# Side-chain changes in a minibinder against a Kangiella DUF2059 protein

The target is a DUF2059 domain-containing protein from Kangiella.

Target sequence: MKLTQSLALFFFVILGSSASLANDQGQSNDAHTQAIIDILDAIDTPNITRRAMMNSFAQDTSGDISDEFANCVNQNLTDDMLYEMFIPVYRTNLDQNTTANLAEFFQTETGKKFGIIVRIQTGEDLPMPNMTAEDMRVYTQYENDILSLGNDQLVADAEAAGMQMGMQLGLDCADSL

Starting binder sequence: VLRAFWRRFWRFLTDNGDDDAFRAFRRRFRRLEDRLEDALASNDGLDDDERRALFRRILDFVERL

This is the structural model for those sequences.
Amino acid sequence: MKLTQSLALFFFVILGSSASLANDQGQSNDAHTQAIIDILDAIDTPNITRRAMMNSFAQDTSGDISDEFANCVNQNLTDDMLYEMFIPVYRTNLDQNTTANLAEFFQTETGKKFGIIVRIQTGEDLPMPNMTAEDMRVYTQYENDILSLGNDQLVADAEAAGMQMGMQLGLDCADSL
Amino acid sequence: VLRAFWRRFWRFLTDNGDDDAFRAFRRRFRRLEDRLEDALASNDGLDDDERRALFRRILDFVERL
Repeated sequence: MKLTQSLALFFFVILGSSASLANDQGQSNDAHTQAIIDILDAIDTPNITRRAMMNSFAQDTSGDISDEFANCVNQNLTDDMLYEMFIPVYRTNLDQNTTANLAEFFQTETGKKFGIIVRIQTGEDLPMPNMTAEDMRVYTQYENDILSLGNDQLVADAEAAGMQMGMQLGLDCADSL
Repeated sequence: VLRAFWRRFWRFLTDNGDDDAFRAFRRRFRRLEDRLEDALASNDGLDDDERRALFRRILDFVERL
């Protein structure tokens, strides 16, 4: 009973996930998805996300999160999982033109400085970039695209993704609780 | 975006997760504010209006991302 039920669930999850992921990526606008990947790469999203996790753990006042659990989460929260989760959130909520402009912004000298500042915020030991009046001009050129990173639906979908990942990793790392 | 993801991640795992994530972000954000203000203040190539505008926009960007 348990073994048969477990095999059926495992089989459906594997086949459904593989077919859905391959189908979505194969039928999606590759330029749209590639621009999103370029954005996530430019700001070093996997590492800033994991670093933010460890910063929150360091502030844990509840005592419910052990070092062992935190390490389990950090080890199991892989780059691939983060990309696979963030790509649909961005793709659903930002059109191709917006993602192309954002990817372009992060390749400018200004955009690279903004990326460094995000890395500093999450705890990377880097010197503060030297900002200039040209940086204000470049930011203004991309301002509407940058402001779209905080749109309400994008934020709501990011919240849902975080809850789903927390549930999955909570189950995967439960023995460390 | 990333902060929203992160807050919900921890809220699911612990009763205090939202508050811990918020305090972790705010603690580092205050340090970033101080460092950015000092760096902009030491830049002779910017006037006061430019310094203030960049300060506000950079911090808003960090909060949005």

All structures here are computer models, and every effect on binding is predicted from them rather than measured.

## Phenylalanine in place of Asp60, tryptophan in place of Val62

With these two changes to the binder, its predicted association with the target deteriorates sharply. In the starting design, Asp60 only grazes the target's Leu147, while Val62 rests against the target's Gln121. The variant cannot be placed reliably on the target. Crowding by the larger rings is plausible, but neither can be singled out, and the starting sequence remains the working design.

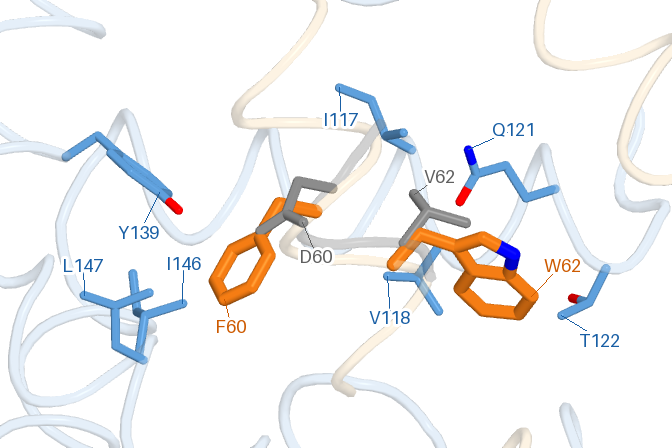
Tryptophan in place of Val62 and phenylalanine in place of Asp60 near the target's Gln121 and Leu147, with old side chains gray, new ones orange and target residues blue. Throughout, dashed lines are the polar contacts of just the one model drawn; the discussion ignores those that don't recur across predictions.

## Glycine in place of Phe12, threonine in place of Phe29

In the model, this variant looks like a better binder than the working design. Phe12, in the binder's first helix, lies against the target's Gly166 and Met167, which glycine hardly reaches. In the second helix, threonine replaces a ring's contact with the target's Gln121 by a hydrogen bond, a natural pairing of hydroxyl and amide. The binder's Leu13 also gains contact with the target's Phe57 and Val73, perhaps because the first helix settles differently. Either change could be responsible, and both are carried forward.

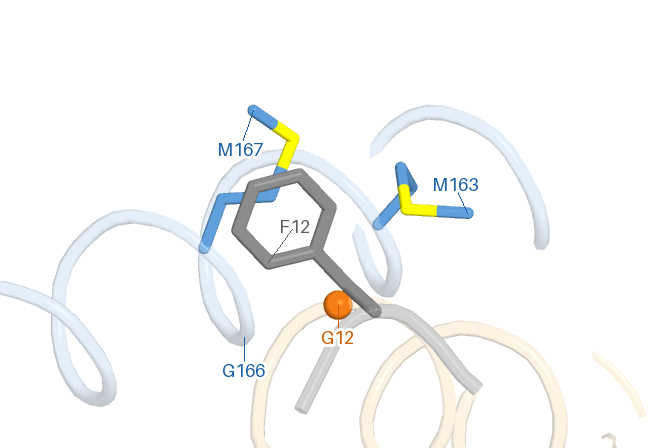
Glycine in place of Phe12, with the target's Met163, Gly166 and Met167.

## Methionine in place of Phe9, arginine in place of Phe61

Together these changes are predicted to make the binder bind far worse, and no dependable complex emerges. Phe9 lies among the target's Met53, Leu77, Met165 and Leu169. Phe61, in the third helix, meets the target's Phe106, Phe114, Val118 and Ile146. Methionine preserves hydrophobic character, whereas arginine brings a charge to a nonpolar site, which makes it the likelier cause. Neither is kept.

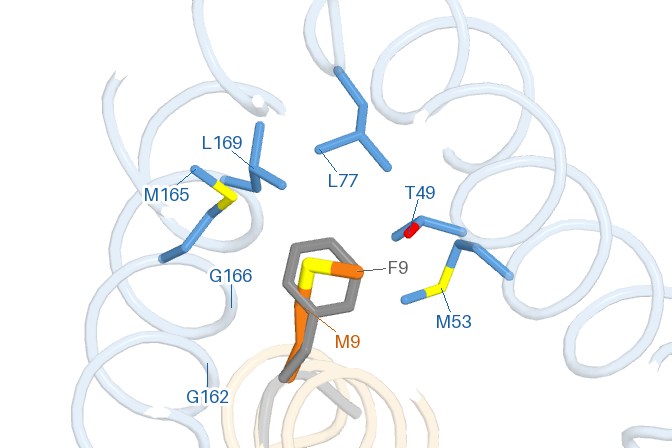
Methionine in place of Phe9, with target residues including Met53, Leu77, Met165 and Leu169.

## Lysine in place of Arg8

With lysine at binder position 8, the modelled association seems to hold. Lysine retains arginine's contacts with the target's Glu159 and Met163 but loses that with Gly162. Both side chains offer a long stem and a positive tip beside the glutamate, which may explain the tolerance. The working design keeps arginine.

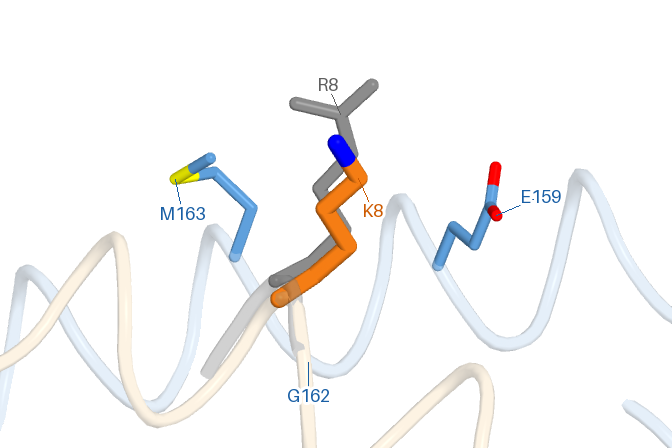
Lysine in place of Arg8, with the target's Glu159, Gly162 and Met163.

## Phenylalanine in place of Val1, leucine in place of Ala39, tryptophan in place of Arg57

This variant is expected to be a worse binder than the working design. The terminal phenylalanine adds contacts with the target's Phe86, Val89 and Ala158, and leucine meets the target's Met128 as alanine does. Tryptophan still touches the target's Met136 and Tyr139 but cannot reproduce arginine's salt bridge to Glu143. The binder's Asn43 also loses its hydrogen bond to the target's Asn130. These polar losses may outweigh the added packing, and the changes are discarded.

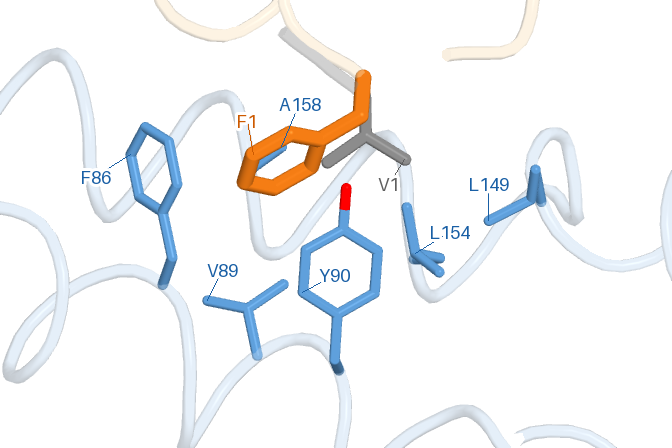
Phenylalanine in place of Val1, with target residues including Phe86, Val89, Tyr90 and Ala158.

## Tryptophan in place of Phe5, tyrosine in place of Leu46

These two changes weaken the predicted binding. Like the binder's Phe5, tryptophan contacts the target's Leu82, Phe86 and Gly162, but it trades Ala161 and Met165 for Thr49, Met85 and Ala158. Tyrosine, in a binder loop, retains contact with the target's Thr132 and Ala133 and adds a hydrogen bond to the Met131 backbone. The larger ring at position 5 may fit less well, although the contacts offer no clear explanation. Both changes are dropped.

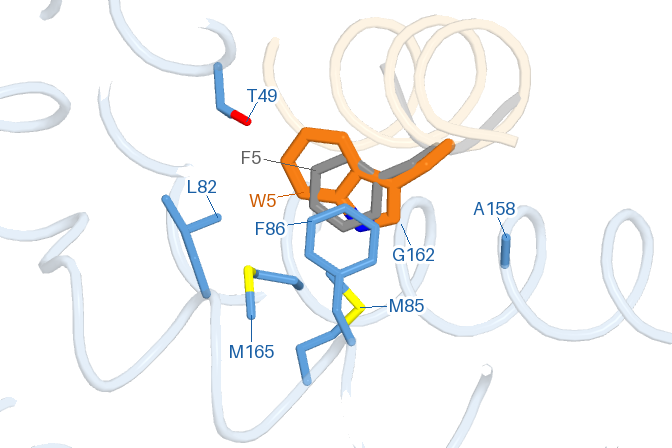
Tryptophan in place of Phe5, with target residues including Leu82, Met85, Phe86 and Met165.

## Asparagine in place of Arg11, methionine in place of Leu36

With this pair of changes, the computed association seems to deteriorate. The binder's Arg11 lies against the target's Met163, which the shorter asparagine only brushes. Methionine meets the target's Met128 just as leucine does, while the binder's Ala53 loses touch with the target's Met136. Reduced reach at position 11 is a possible cause, though it is not tested alone. The working design is unchanged.

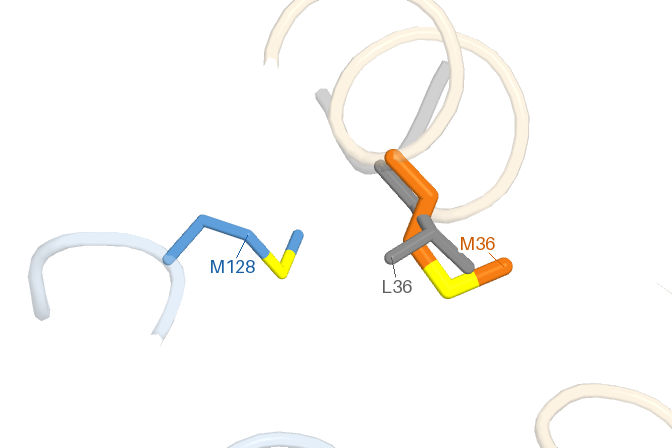
Methionine in place of Leu36, with the target's Met128.

## Valine in place of Asp20

The valine variant is predicted to be a far better binder than the working design. Asp20, in the binder's second helix, holds a negative charge close to the target's Asp60. Valine is uncharged and settles against the target's Ser56, Gln59 and Asp60. The gain belongs to this single change and probably reflects relief of the repulsion together with closer packing. Val20 is carried forward.

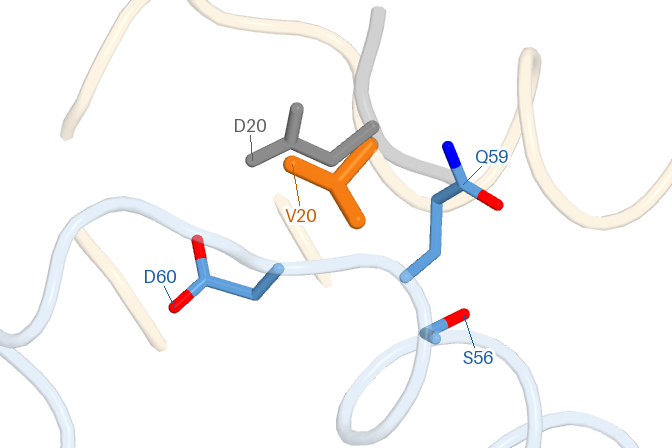
Valine in place of Asp20, with the target's Ser56, Gln59 and Asp60.

## Isoleucine in place of Leu46 and Leu54, lysine in place of Phe61

These changes make the expected binding much worse, leaving the binder's position on the target uncertain. In the working design, Leu46 touches the target's Thr132 and Ala133, and Leu54 its Met131 and Met136. Isoleucine alters shape while staying nonpolar. Lysine, like arginine earlier, puts a charge where Phe61 meets the target's Phe106, Phe114 and Val118, again suggesting that this site needs a hydrophobic partner. None is retained.

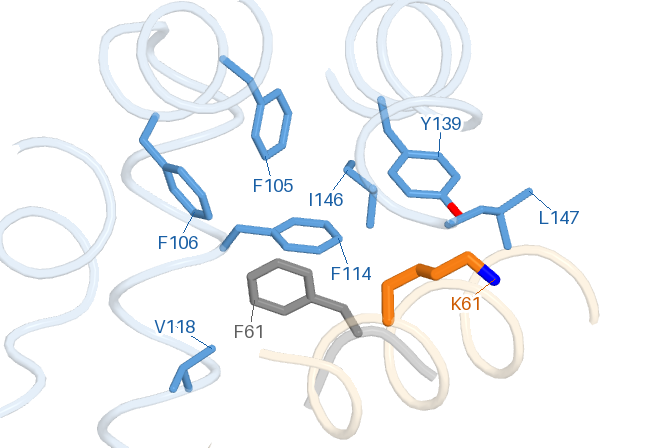
Lysine in place of Phe61, with target residues including Phe106, Phe114 and Val118.

## Valine in place of Phe61, methionine in place of Arg64, tryptophan in place of Leu65

With this altered binder C-terminus, the predicted association deteriorates greatly. Of the target residues that Phe61 contacts, valine reaches only Phe114. Methionine spreads over the target's Ile146, Leu147 and Leu149 but forfeits arginine's hydrogen bond to the Leu147 backbone. Tryptophan extends leucine's contacts to the target's Ile39, Phe106 and Leu149, evidently without compensating. Position 61 may need size as well as hydrophobicity, although the other changes could contribute. All are discarded.

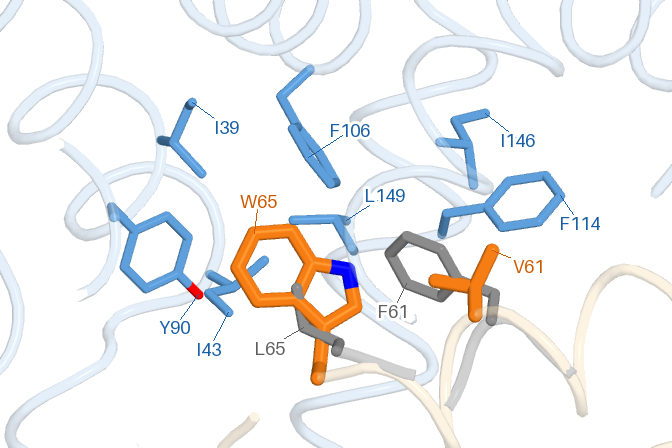
Tryptophan in place of Leu65 and valine in place of Phe61, with target residues including Ile39, Ile43, Phe106 and Phe114.

## Methionine in place of Phe9, serine in place of Ala39, valine in place of Leu65

This variant looks like a better binder than the working design in the model. Methionine keeps contact with the target's Leu77, Gly162 and Met165, gives up Val73, Gly166 and Leu169, and reaches Met53. Serine still touches the target's Met128, and valine retains the target's Val118 but not Ile43.

Elsewhere, the binder's Trp6 gains a hydrogen bond to the target's Thr49, and its Phe61 reaches the target's Phe105. Smaller side chains may let these rings seat better, though no one change can be credited. The result also points to Arg61 as the trouble in the earlier Met9 variant. All three changes enter the working design.

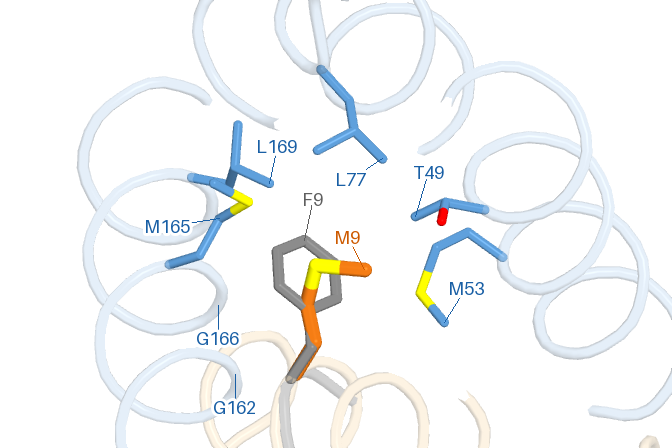
Methionine in place of Phe9, with target residues including Met53, Leu77, Gly162 and Met165.

## Asparagine in place of Phe25, glutamine in place of Arg28, alanine in place of Leu54

These changes leave the predicted binding about the same. Asparagine preserves the binder's backbone hydrogen bond to the target's Gln121 and adds one through its side chain. Glutamine still meets the target's Asn55 and Gln121 but lacks arginine's bond to the Gln121 backbone. Alanine keeps contact with the target's Met136 and loses Met131. Gains and losses may cancel, and the changes are not adopted.

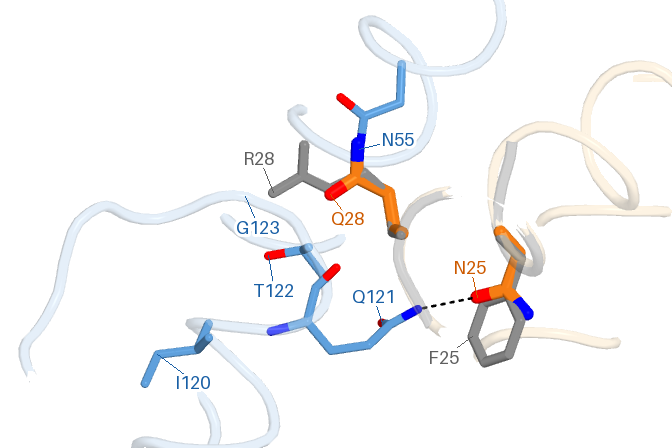
Glutamine in place of Arg28 and asparagine in place of Phe25, with target residues including Asn55 and Gln121.

## Methionine in place of Phe25

With methionine at binder position 25, the computed association seems to hold. The ring's contact with the target's Gln121 disappears, but the backbone hydrogen bond persists. As with asparagine, the side chain appears to matter little, presumably because that bond comes from the main chain. Phe25 stays.

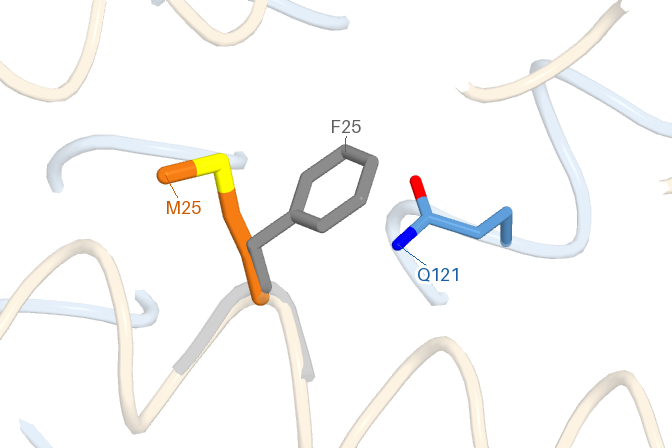
Methionine in place of Phe25, with the target's Gln121.

## Lysine in place of Trp6, Thr29 and Arg57

The triple-lysine variant is expected to be a far worse binder than the working design. The binder's Trp6 contacts the target's Ile48, Thr49, Ala52, Met53 and Thr122, whereas lysine reaches only Thr49 and Ala52 and loses the hydrogen bond to Thr49. Lys29 gives up the hydrogen bond to the target's Gln121. Lys57 preserves the salt bridge to the target's Glu143, so suspicion falls mainly on the other two, particularly the loss of the broad indole ring. None is kept.

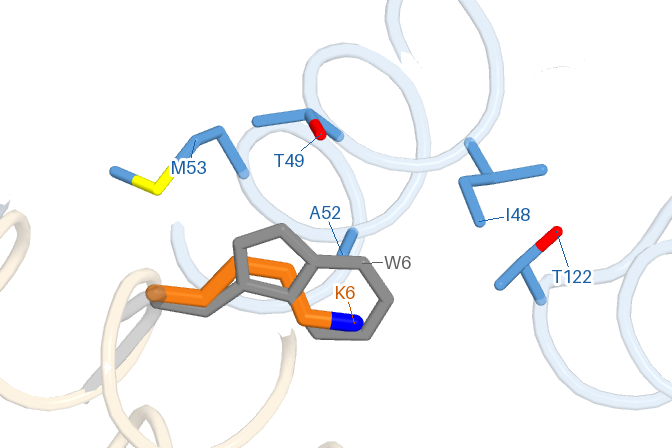
Lysine in place of Trp6, with the target's Ile48, Thr49, Ala52, Met53 and Thr122.

## Lysine in place of Arg8, alanine in place of Met9

Together these changes make no appreciable difference to predicted binding. Lysine stays against the target's Glu159 and Met163 but lacks the salt bridge that Arg8 now makes with Glu159. Of methionine's target contacts, alanine retains only Gly162. The binder's Trp6 picks up the target's Met165 and switches its hydrogen bond from Thr49 to Ser56, which may offset the loss. Bulk at position 9 thus seems dispensable, but the working design stands.

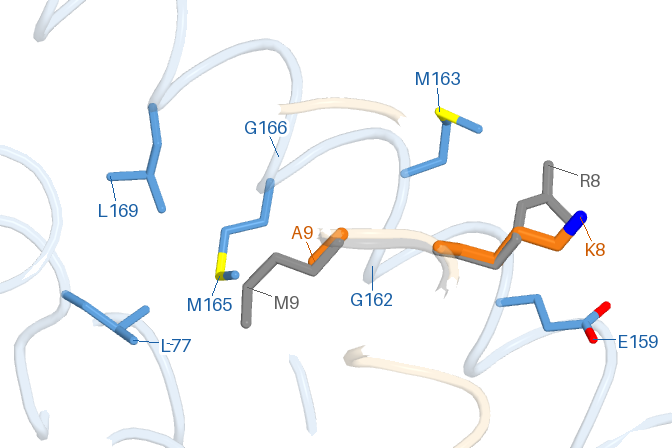
Alanine in place of Met9 and lysine in place of Arg8, with target residues including Leu77, Glu159, Gly162 and Met165.

## Histidine in place of Arg27

With histidine at binder position 27, the modelled association appears unchanged. Arginine only skims the target's Gln59, and histidine makes no lasting contact, so there is probably little to lose at this peripheral position. Arg27 remains.

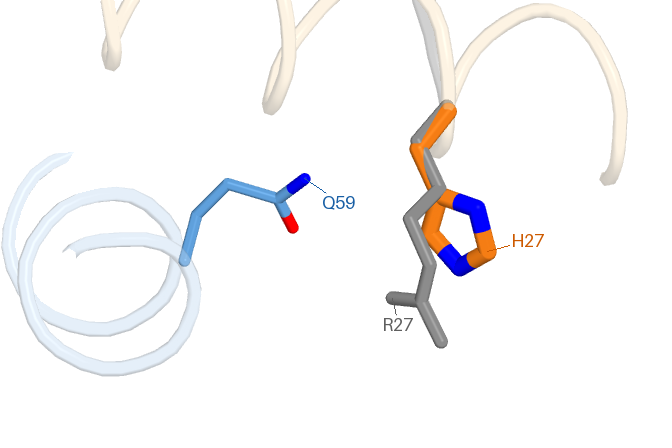
Histidine in place of Arg27, with the target's Gln59.

## Glutamine in place of Val20, leucine in place of Asn43, histidine in place of Arg57

This variant is predicted to be a much worse binder than the working design. Glutamine exchanges valine's packing against the target's Ser56, Gln59 and Asp60 for hydrogen bonds to Thr61. Leucine touches the target's Met131 and Thr132 but cannot make asparagine's hydrogen bonds to Asn130 and the Met131 backbone. Histidine stays against the target's Met136 and Tyr139 without the salt bridge to Glu143. Any of these losses could matter, and the changes are discarded.

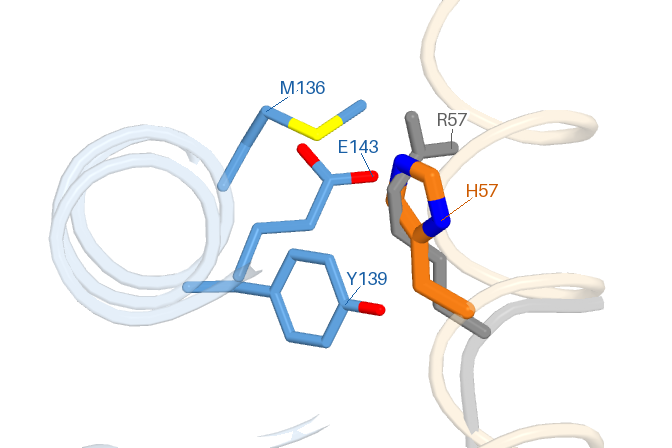
Histidine in place of Arg57, with the target's Met136, Tyr139 and Glu143.

## The resulting design

The best design overall differs from the start by Met9, Gly12, Val20, Thr29, Ser39 and Val65. Its interface is modelled with confidence, and it is predicted to bind far better than the starting binder.

Final binder sequence: VLRAFWRRMWRGLTDNGDDVAFRAFRRRTRRLEDRLEDSLASNDGLDDDERRALFRRILDFVERV

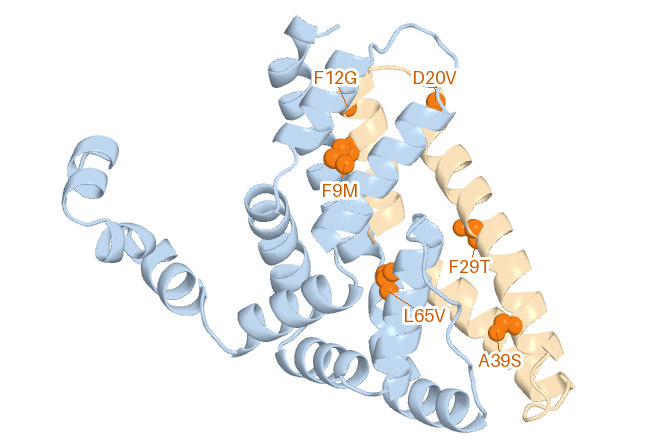
The whole final complex, with the target pale blue, the binder pale orange and side chains that differ from the start as orange spheres.

## What the target wants from a binder

The predictions favor aromatic side chains at three binder positions: Phe5 against the target's Leu82 and Phe86, Trp6 against its Ile48, Ala52 and Met53, and Phe61 against its Phe106, Phe114 and Val118. Every variant replacing one of these fares worse, although always alongside other changes. The clearest single preference is for nonpolar valine over aspartate at binder position 20, beside the target's Asp60.

Around these anchors, the models favor polar partners: the binder's Thr29 for the target's Gln121, Asn43 for the target's Asn130 and Met131 backbone, and Arg57 for the target's Glu143. These preferences also rest on combined changes. Binder positions 8, 9, 25 and 27 tolerate some variation, and Gly12 and Val65 show that smaller side chains can accompany better predicted binding.

The predictions argue against a negative charge near the target's Asp60, a charged or small side chain at binder position 61, and lysine at position 6. They also discourage adding bulk merely to gain contacts, since the variants with larger rings at binder positions 1, 5 or 65 touch new target residues yet are all expected to bind worse.